# Antibody mutations at the interface with a DUF6894 protein

The target was a DUF6894 domain-containing protein from Microvirga.

Target sequence: MPRFFFDTYDGDSLVTDDEGLELGDLEAAKIEAQTTLPHMARDKLPDADQRVFMVSVRDEAGQVVMRLALTMVVEYPSQTPK

Starting antibody Fv, with VH and VL each numbered sequentially: VH: DVQLQESGPSLVKPSQTLSLTCSVTGDPRGADPWSWIRKFPGNRLEYMGYVSSKGIAYYNPSLKSRISITRDTSKNQYYLDLNSVTTEDTATYYCANRLMDYWGQGTLVTVSA VL: DIVLTQSPATLSVTPGNSVSLSCRASQSVFNLLHWYQQKSHESPRLLIKAASILESGIPSRFSGSGSGTDFTLSINSVETEDFGMYFCQQENMGDFTFGGGTKLEIK

Here is the predicted structure of the unmutated complex.
Amino acid sequence: MPRFFFDTYDGDSLVTDDEGLELGDLEAAKIEAQTTLPHMARDKLPDADQRVFMVSVRDEAGQVVMRLALTMVVEYPSQTPK
Amino acid sequence: DVQLQESGPSLVKPSQTLSLTCSVTGDPRGADPWSWIRKFPGNRLEYMGYVSSKGIAYYNPSLKSRISITRDTSKNQYYLDLNSVTTEDTATYYCANRLMDYWGQGTLVTVSA
Amino acid sequence: DIVLTQSPATLSVTPGNSVSLSCRASQSVFNLLHWYQQKSHESPRLLIKAASILESGIPSRFSGSGSGTDFTLSINSVETEDFGMYFCQQENMGDFTFGGGTKLEIK
């Protein structure tokens, strides 16, 4: 099975994945990354008026094959153009 | 309201270490981690680096061999050290929070013999 | 490294007219692109966050659009207080970079 590496960024700390996971295909890697993003958000929020959470998925060759981002932004509509 | 203020020498000689302090006052809402940015005389901005909530620093690769960013949470202060400066390090230095919605006033540092 | 290219380098405009400033990223930054204004002798000021969200206290004549690699800051009916430098900035896995800036000046 291919091995994928999941580098994570919570808007504060970058954690490089040196161990990786053996997963069946890129779709399985996507599901793993999509599961990780909400957990980072729950652990970090509430925080600021904006916070980004990112996962960068690398293959065994070190190539980034997928990037995911989850962004929280606070907007105050009375001060924002329509 | 959050206030950021840079302090340190305005003149540094080549080959010396530039050392600056960022002091934070007020109630910082999500103002962590703290970043250092500089503006060169040609109006170019360069992001220098930041220190994370865990005290781990992340640096612009172009500066990595010369830069150190640290903090003292008991004093609400953040520090920039830039080693082995040259005249190309002449710039206005800013501290800012990670979102860069709060900035200090900036301090001009001139590197001259 | 992600490179942000701003154009034009200088934009001359008569107050009352509208302008658009361009920022192009060398690779996708999603919507993680922010716009800053810096007037002479002032610190930078956040205008637009996440490509299109106006920061609290910024006049409604400012707006942002775009995603991926091509982004635009628009100023509807430029006022004399709007002249100065405008920078875009991106965030990718803790790596922050600024564009080279666009100078907005009176025509």
């Amino acid at each position: 099975m291919p091995r994928f590496f999941f580098d994570t960024y919570d808007g504060d700390s970058l954690v490089t994945d040196d161990e990786g996971l053996e997963l069946g295909d890129l779709e399985a890697a996507k599901i793993e990354a999509q599961t990780t993003l909400p957990h980072m958000a729950r652990d970090k929020l509430p925080d600021a008026d904006q916070r980004v959470f990112m996962v960068s998925v690398r293959d065994e060759a070190g190539q980034v094959v997928m990037r995911l981002a989850l962004t929280m932004v606070v907007e105050y509509p009375s001060q924002t153009p329509k | 309201d959050v206030q950021l203020q840079e302090s340190g020498p305005s003149l540094v000689k080549p080959s010396q270490t530039l050392s600056l302090t960022c002091s934070v006052t007020g109630d910082p809402r999500g103002a962590d981690p703290w970043s250092w940015i500089r503006k060169f005389p040609g109006n170019r901005l360069e992001y220098m680096g930041y220190v994370s909530s865990k005290g781990i620093a992340y640096y612009n690769p172009s500066l990595k061999s010369r830069i150190s960013i640290t903090r003292d949470t008991s004093k609400n202060q953040y520090y920039l050290d830039l080693n082995s400066v040259t005249t190309e390090d002449t710039a206005t230095y800013y501290c800012a929070n990670r979102l860069m919605d709060y900035w200090g006033q900036g301090t001009l540092v001139t590197v001259s013999a | 490294d992600i490179v942000l290219t701003q154009s034009p380098a200088t934009l001359s405009v008569t107050p009352g007219n509208s302008v658009s400033l361009s920022c192009r990223a060398s690779q996708s930054v999603f919507n993680l692109l922010h716009w800053y204004q810096q007037k002479s002798h002032e610190s930078p000021r956040l205008l637009i966050k996440a490509a299109s969200i106006l920061e609290s206290g910024i006049p409604s004549r400012f707006s942002g659009s775009g995603s991926g690699t091509d982004f635009t800051l628009s100023i509807n009916s430029v006022e004399t207080e709007d002249f100065g430098m405008y920078f875009c900035q991106q965030e990718n896995m803790g790596d922050f970079t600024f564009g080279g800036g666009t100078k907005l000046e009176i025509k």

All structures and binding effects described here were predicted by computation, not measured in a laboratory.

## CDR-H2 and the VL loops

The first variant combined S to L at VH position 53, Y to F at VH position 58 and E to D at VL position 91. This was predicted to be very harmful relative to the starting design, which remained the template, the best design so far. In the template, VH S53 hydrogen-bonded to target D12, VH Y58 to the backbone of target L14, and VL E91 to target Y9. Removing hydroxyls and shortening the acid may have broken these bonds, but the variant could not be placed reliably on the target.

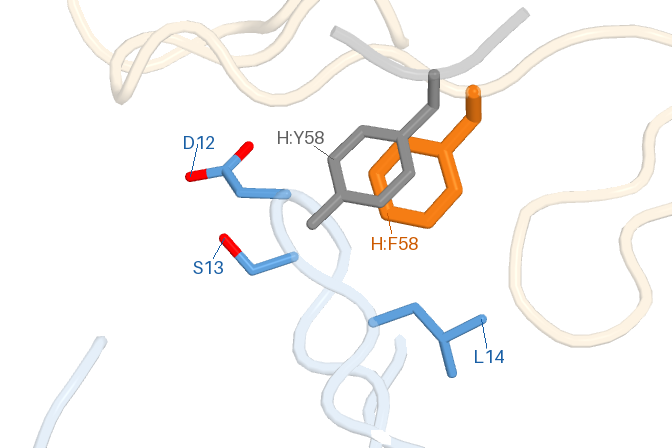
Y to F at VH position 58, with the old side chain gray, the new one orange, and target D12, S13 and L14 blue. Only one of the repeated predictions is pictured each time, with dashes for its possible hydrogen bonds; the discussion ignores those that don't recur across predictions.

Next came D to Y at VH position 32, F to L at VL position 30 and L to F at VL position 54, together predicted to be harmful. VL F30 had rested against target M54, R67, L68 and A69, which the smaller leucine only grazed, and VL N92 lost its hydrogen bond to target R67. Neither new aromatic residue found a lasting contact.

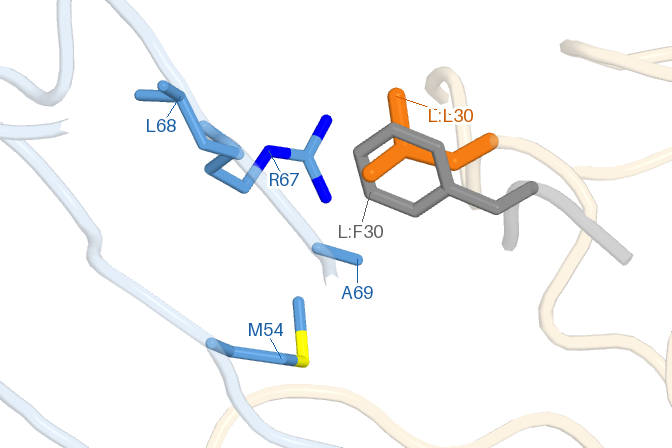
F to L at VL position 30, beside target M54, R67, L68 and A69.

Combining S to K at VH position 52, F to L at VL position 30 and M to F at VL position 93 was predicted to be severely harmful. VH S52 had lain against target D12, and VL M93 across target D7, T8, Y9, L14, M54 and S56. A rigid ring might fit that surface less well than flexible methionine, but no dependable binding arrangement emerged to show this.

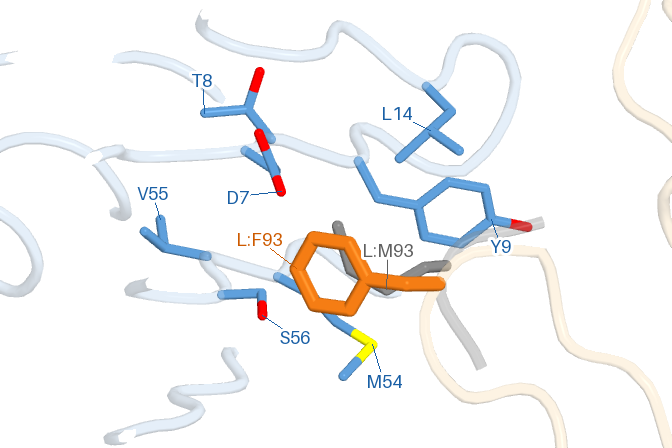
M to F at VL position 93, with target residues including Y9, L14 and M54.

Another variant carried R to L at VH position 98, F to L at VL position 30 and F to Y at VL position 96, and was predicted to be harmful. It removed a positive charge near target R51, and VL Y96 gained a hydrogen bond to target Y9. However, VL E91 lost its bond and packing with that tyrosine, and VL L30 made only glancing contact.

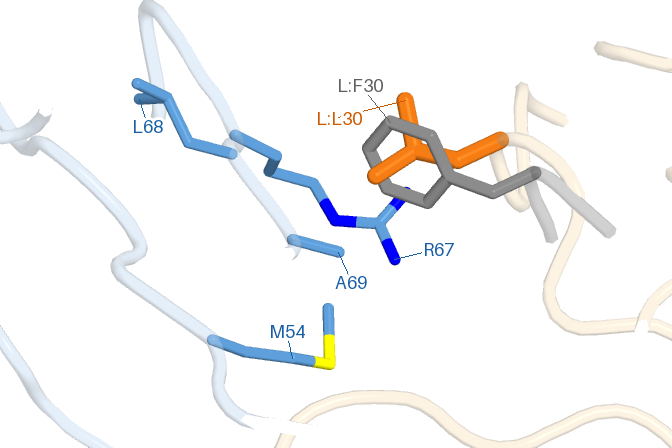
F to L at VL position 30, near target M54 and R67 to A69.

On its own, Y to E at VH position 58 was predicted to be harmless, though no improvement, and was not kept. Glutamate still leaned on target L14 without bonding to its backbone, while VH P33 gained packing against target D12. The tyrosine's hydrogen bond therefore seemed dispensable.

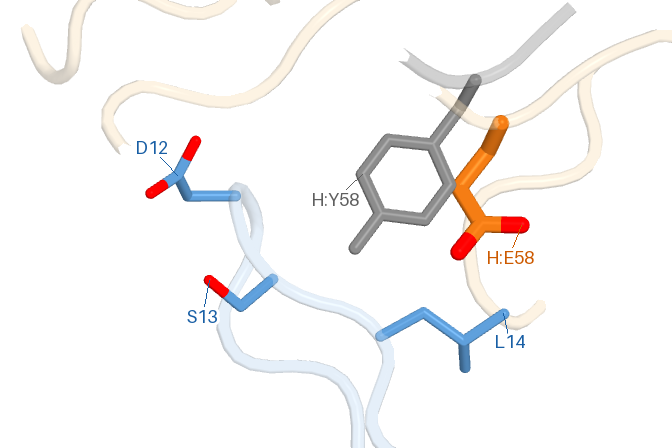
Y to E at VH position 58, alongside target D12, S13 and L14.

The single mutation I to E at VH position 56 was predicted to be helpful, and this variant became the template. Neither residue held a steady contact with the target, so the contacts did not explain the gain.

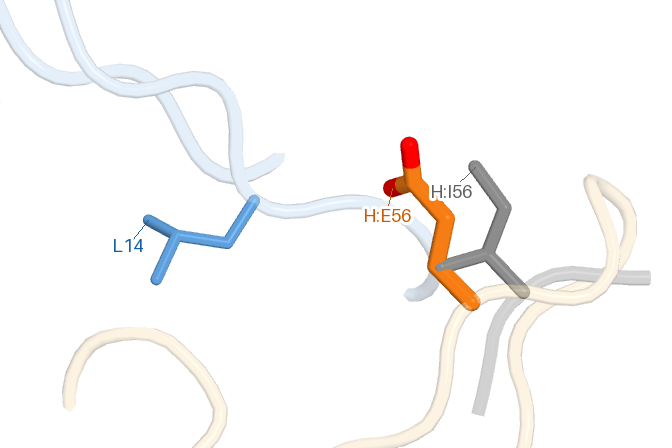
I to E at VH position 56, shown with target L14.

## CDR-L1, CDR-L3 and the target's strands

Y to F at VH position 50, H to V at VL position 34 and M to I at VL position 93 were jointly predicted to be very harmful. Without its hydroxyl, VH F50 could not bond to the backbone of target D12, and VL V34 lost a faint contact with target Q50. Branched VL I93 no longer packed against target D7 or S56, while VL F30 lost packing against target M54 and L68. The damage could not be assigned to one mutation.

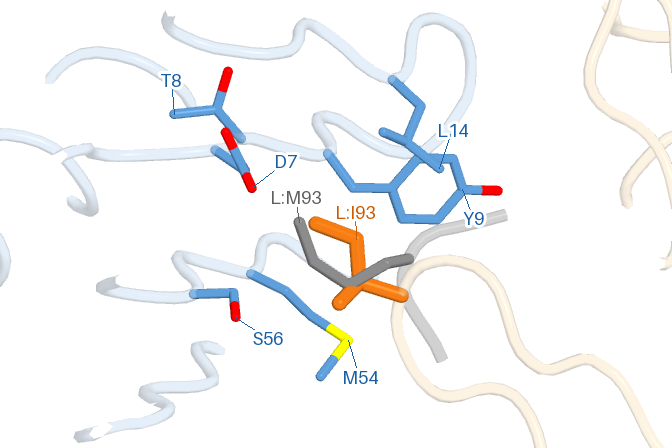
M to I at VL position 93, among target D7, T8, Y9, L14, M54 and S56.

A variant with Y to E at VH position 50, E to M at VL position 91 and N to E at VL position 92 was also predicted to be very harmful. The original residues had hydrogen-bonded to the target's D12 backbone, Y9 and R67, respectively. Disturbing these bonds together was a plausible cause, although the modelled complex was too uncertain to interpret.

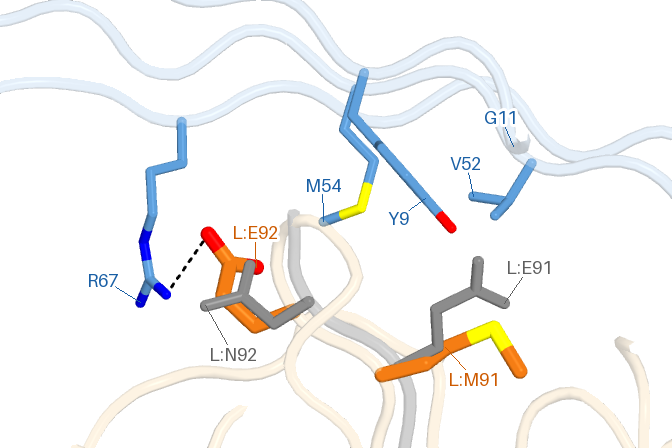
E to M at VL position 91 and N to E at VL position 92, with target residues including Y9, V52 and R67.

Tested alone, F to Y at VL position 96 was predicted to be harmful. The added hydroxyl turned a marginal contact with target Y9 into a hydrogen bond, but VL L32 lost packing against target T71, and VH D32 approached the similarly charged target D47. The new bond may have come at the expense of the surrounding fit.

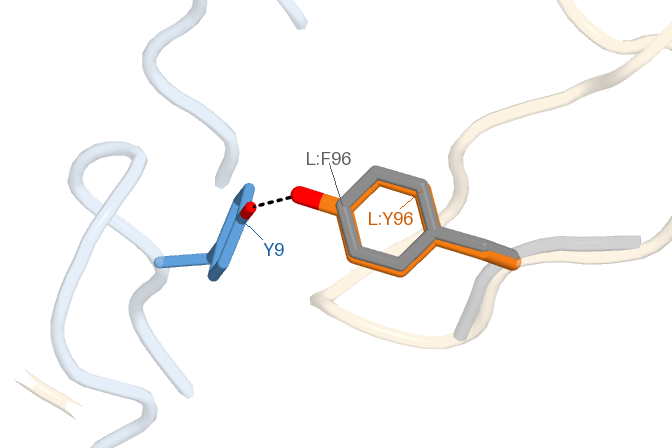
F to Y at VL position 96, next to target Y9.

The next variant joined R to G at VH position 98, F to L at VL position 30 and N to D at VL position 92. The combination was predicted to be harmful. In the current template, VH R98 formed a salt bridge with target D47 and lay against target R51 despite their like charges; glycine did neither. VL D92 replaced a hydrogen bond to target R67 with a salt bridge, but VL L30 merely brushed target M54 and A69.

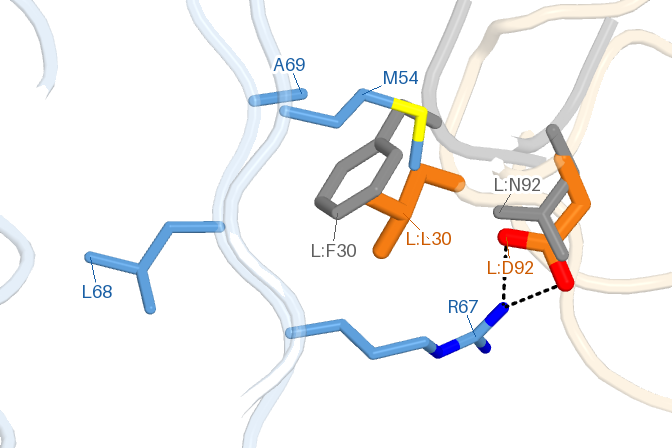
F to L at VL position 30 and N to D at VL position 92, facing target M54, R67, L68 and A69.

For S to I at VH position 52, E to N at VL position 91 and G to Q at VL position 94, the predicted effect was very harmful. VH I52 only skimmed target D12, and VH S53 and Y58 lost their hydrogen bonds to target D12 and L14, suggesting that the loop had been displaced. VL N91 gave up glutamate's hold on target Y9 and V52. New packing of VL Q94 against target Y9 and L14 evidently did not compensate.

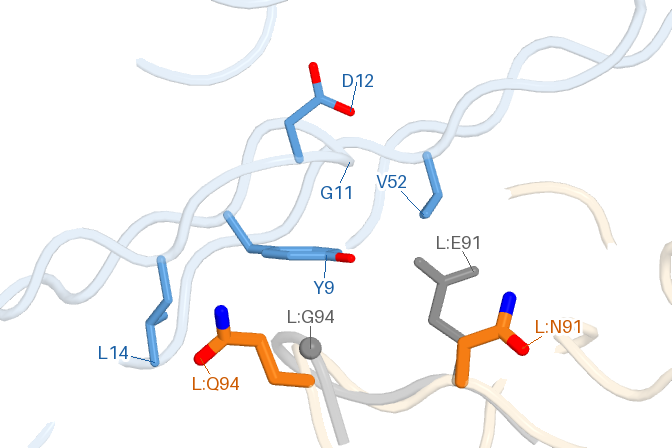
E to N at VL position 91 and G to Q at VL position 94, with target residues including Y9, L14 and V52.

F to L at VL position 30, now by itself, was predicted to be harmful. The ring's broad contact with target M54, R67, L68 and A69 shrank to a light touch on A69. VL N92 also lost its bond to target R67, and VL L32 its packing against target T71. Hydrophobicity alone seemed insufficient here: the patch probably needed the ring's reach and flat face.

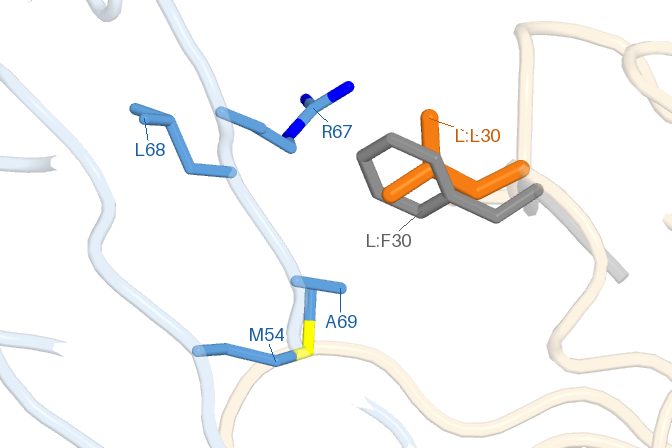
F to L at VL position 30, opposite target M54, R67, L68 and A69.

Changing D to L at VL position 95 was predicted to be harmless but brought no gain, so the template stayed. Neither side chain engaged the target steadily, and the loss of packing between VH R98 and target R51 appeared to matter little.

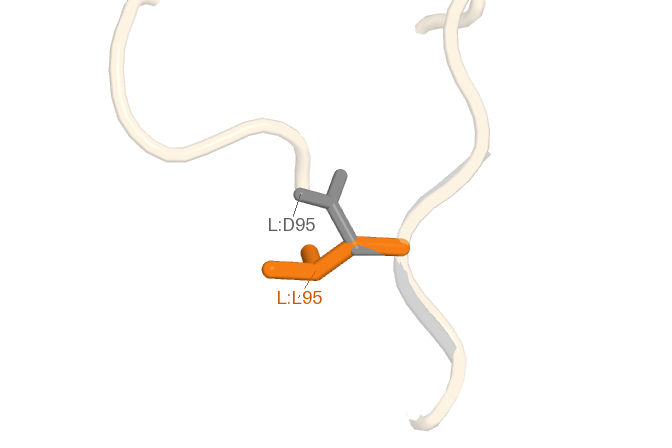
D to L at VL position 95, with no target residue close enough to be drawn.

Together, A to V at VL position 50, N to E at VL position 92 and F to L at VL position 96 were predicted to be harmful. Where alanine had only grazed target V73, valine packed against target Q50, T71 and V73. VL E92 formed a salt bridge with target R67, while VL L96 lost a faint contact with target Y9. These mostly favorable-looking contacts left the outcome unexplained.

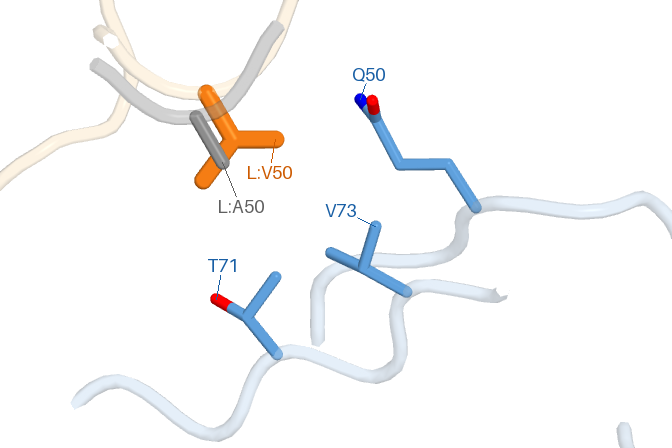
A to V at VL position 50, beside target Q50, T71 and V73.

The mutation G to W at VL position 94 was predicted to be harmful. Glycine had scarcely met target Y9, whereas tryptophan packed against target L14, and VH Y50 and E56 gained hydrogen bonds to target Y9 and S13, respectively. However, VL E91 lost its bond and packing with target Y9, perhaps because the bulky ring shifted CDR-L3.

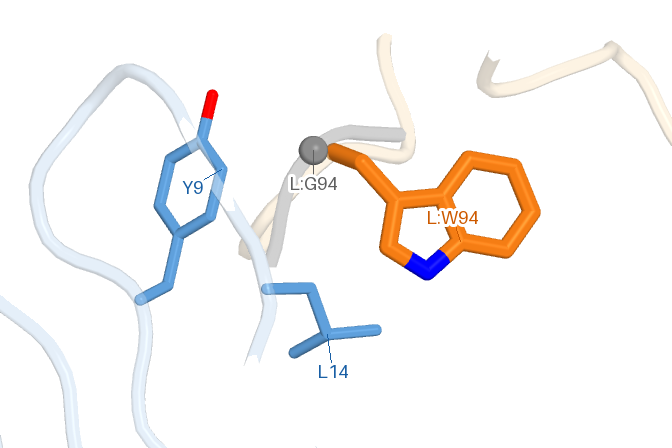
G to W at VL position 94, near target Y9 and L14.

## CDR-H3, CDR-L2 and the surrounding loops

A further variant combined L to Y at VH position 99, M to R at VH position 100 and S to R at VL position 56. It was predicted to be helpful and became the template, retaining VH E56. VH Y99 extended leucine's contact with target Q50 to include G11 and R51.

Both arginines replaced residues that had made no steady contact. VH R100 reached target A48, while VL R56 lay against target Y76, P81 and K82 and hydrogen-bonded to the backbone of T80 and P81. Arginine's long stem and hydrogen-donating tip suit such a mixed role. Widening the interface probably outweighed a new proximity between the acids VL E55 and target D49, although no mutation was tested separately.

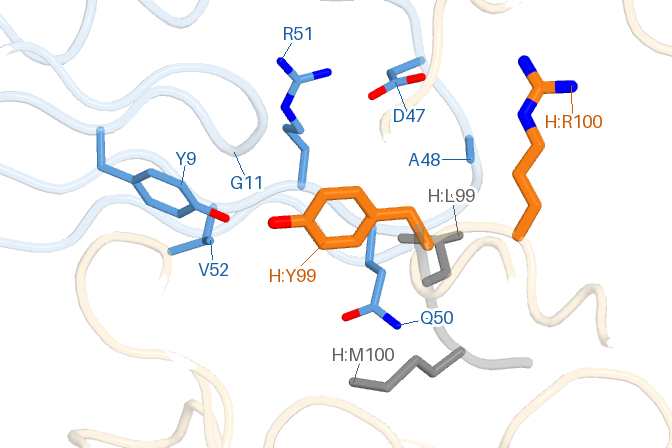
L to Y at VH position 99 and M to R at VH position 100, with target residues including G11, A48, Q50 and R51.

P to A at VH position 33 was predicted to be harmless, about level with the template, and was not carried forward. Proline had only brushed target G11 and D12, and alanine still brushed D12, so little changed at the interface.

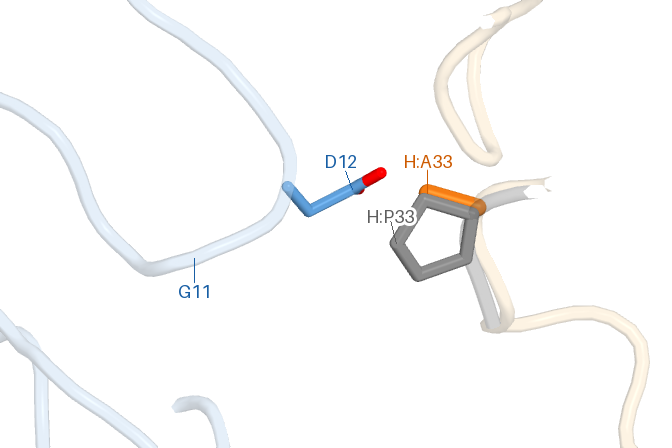
P to A at VH position 33, beside target G11 and D12.

Y to S at VH position 58, L to P at VL position 32 and E to Q at VL position 91 were collectively predicted to be very harmful. VH S58 no longer reached target L14, and VL P32 kept contact with target V52 but lost M54 and T71. VL Q91 made only slight contact with target Y9 and V52, without the hydrogen bond, and VL N92 lost its bond to target R67. The interface appeared to loosen in several places at once.

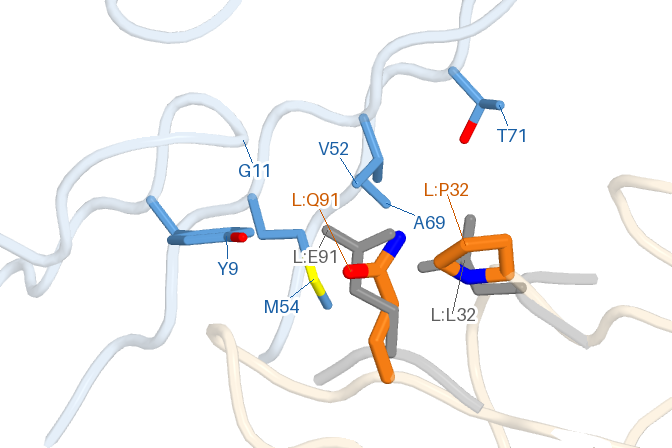
E to Q at VL position 91 and L to P at VL position 32, with target residues including Y9, V52, M54 and T71.

## The interface as a whole

The best design carried I to E at VH position 56, L to Y at VH position 99, M to R at VH position 100 and S to R at VL position 56. It was predicted to bind better than the starting design, with moderate confidence in the modelled interface.

Final sequences: VH: DVQLQESGPSLVKPSQTLSLTCSVTGDPRGADPWSWIRKFPGNRLEYMGYVSSKGEAYYNPSLKSRISITRDTSKNQYYLDLNSVTTEDTATYYCANRYRDYWGQGTLVTVSA VL: DIVLTQSPATLSVTPGNSVSLSCRASQSVFNLLHWYQQKSHESPRLLIKAASILERGIPSRFSGSGSGTDFTLSINSVETEDFGMYFCQQENMGDFTFGGGTKLEIK

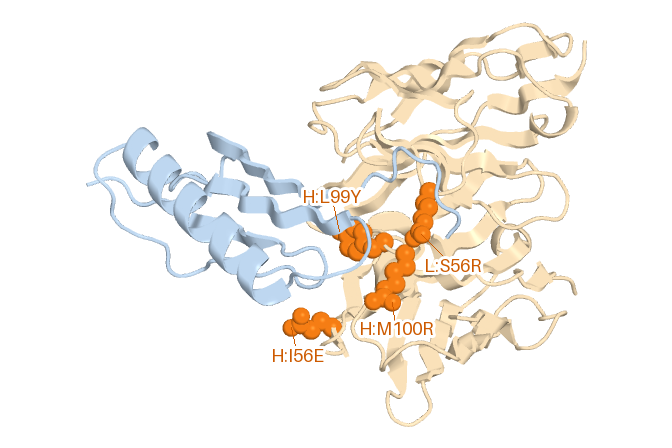
The whole final complex, with the target pale blue, the binder pale orange and the side chains that differ from the start as orange spheres.

Against the target's strands, the predictions favored an aromatic ring at VL position 30, where leucine alone was a setback. They also favored keeping hydrophobic VL L32, flexible VL M93, VL E91 bonded to target Y9, and VL N92 bonded to target R67, although these were only mutated in combinations. The same caution applied to VH Y50, S52 and S53, whose hydroxyl-bearing side chains met the target's D12 loop. VH position 58 accepted either tyrosine or glutamate, both long enough to reach target L14.

The predicted gains came around this core. Glutamate was favored at VH position 56 and bonded to target S13 in the final model, though not when first introduced. VH Y99, VH R100 and VL R56 were favored as a set, extending large side chains toward the target's A48 to R51 stretch and its C-terminal tail.

The predictions argued against tryptophan at VL position 94, tyrosine at VL position 96, and replacing several established contacts at once. Overall, they favored preserving the fit around target Y9, D12, M54 and R67 while adding contacts at its edges.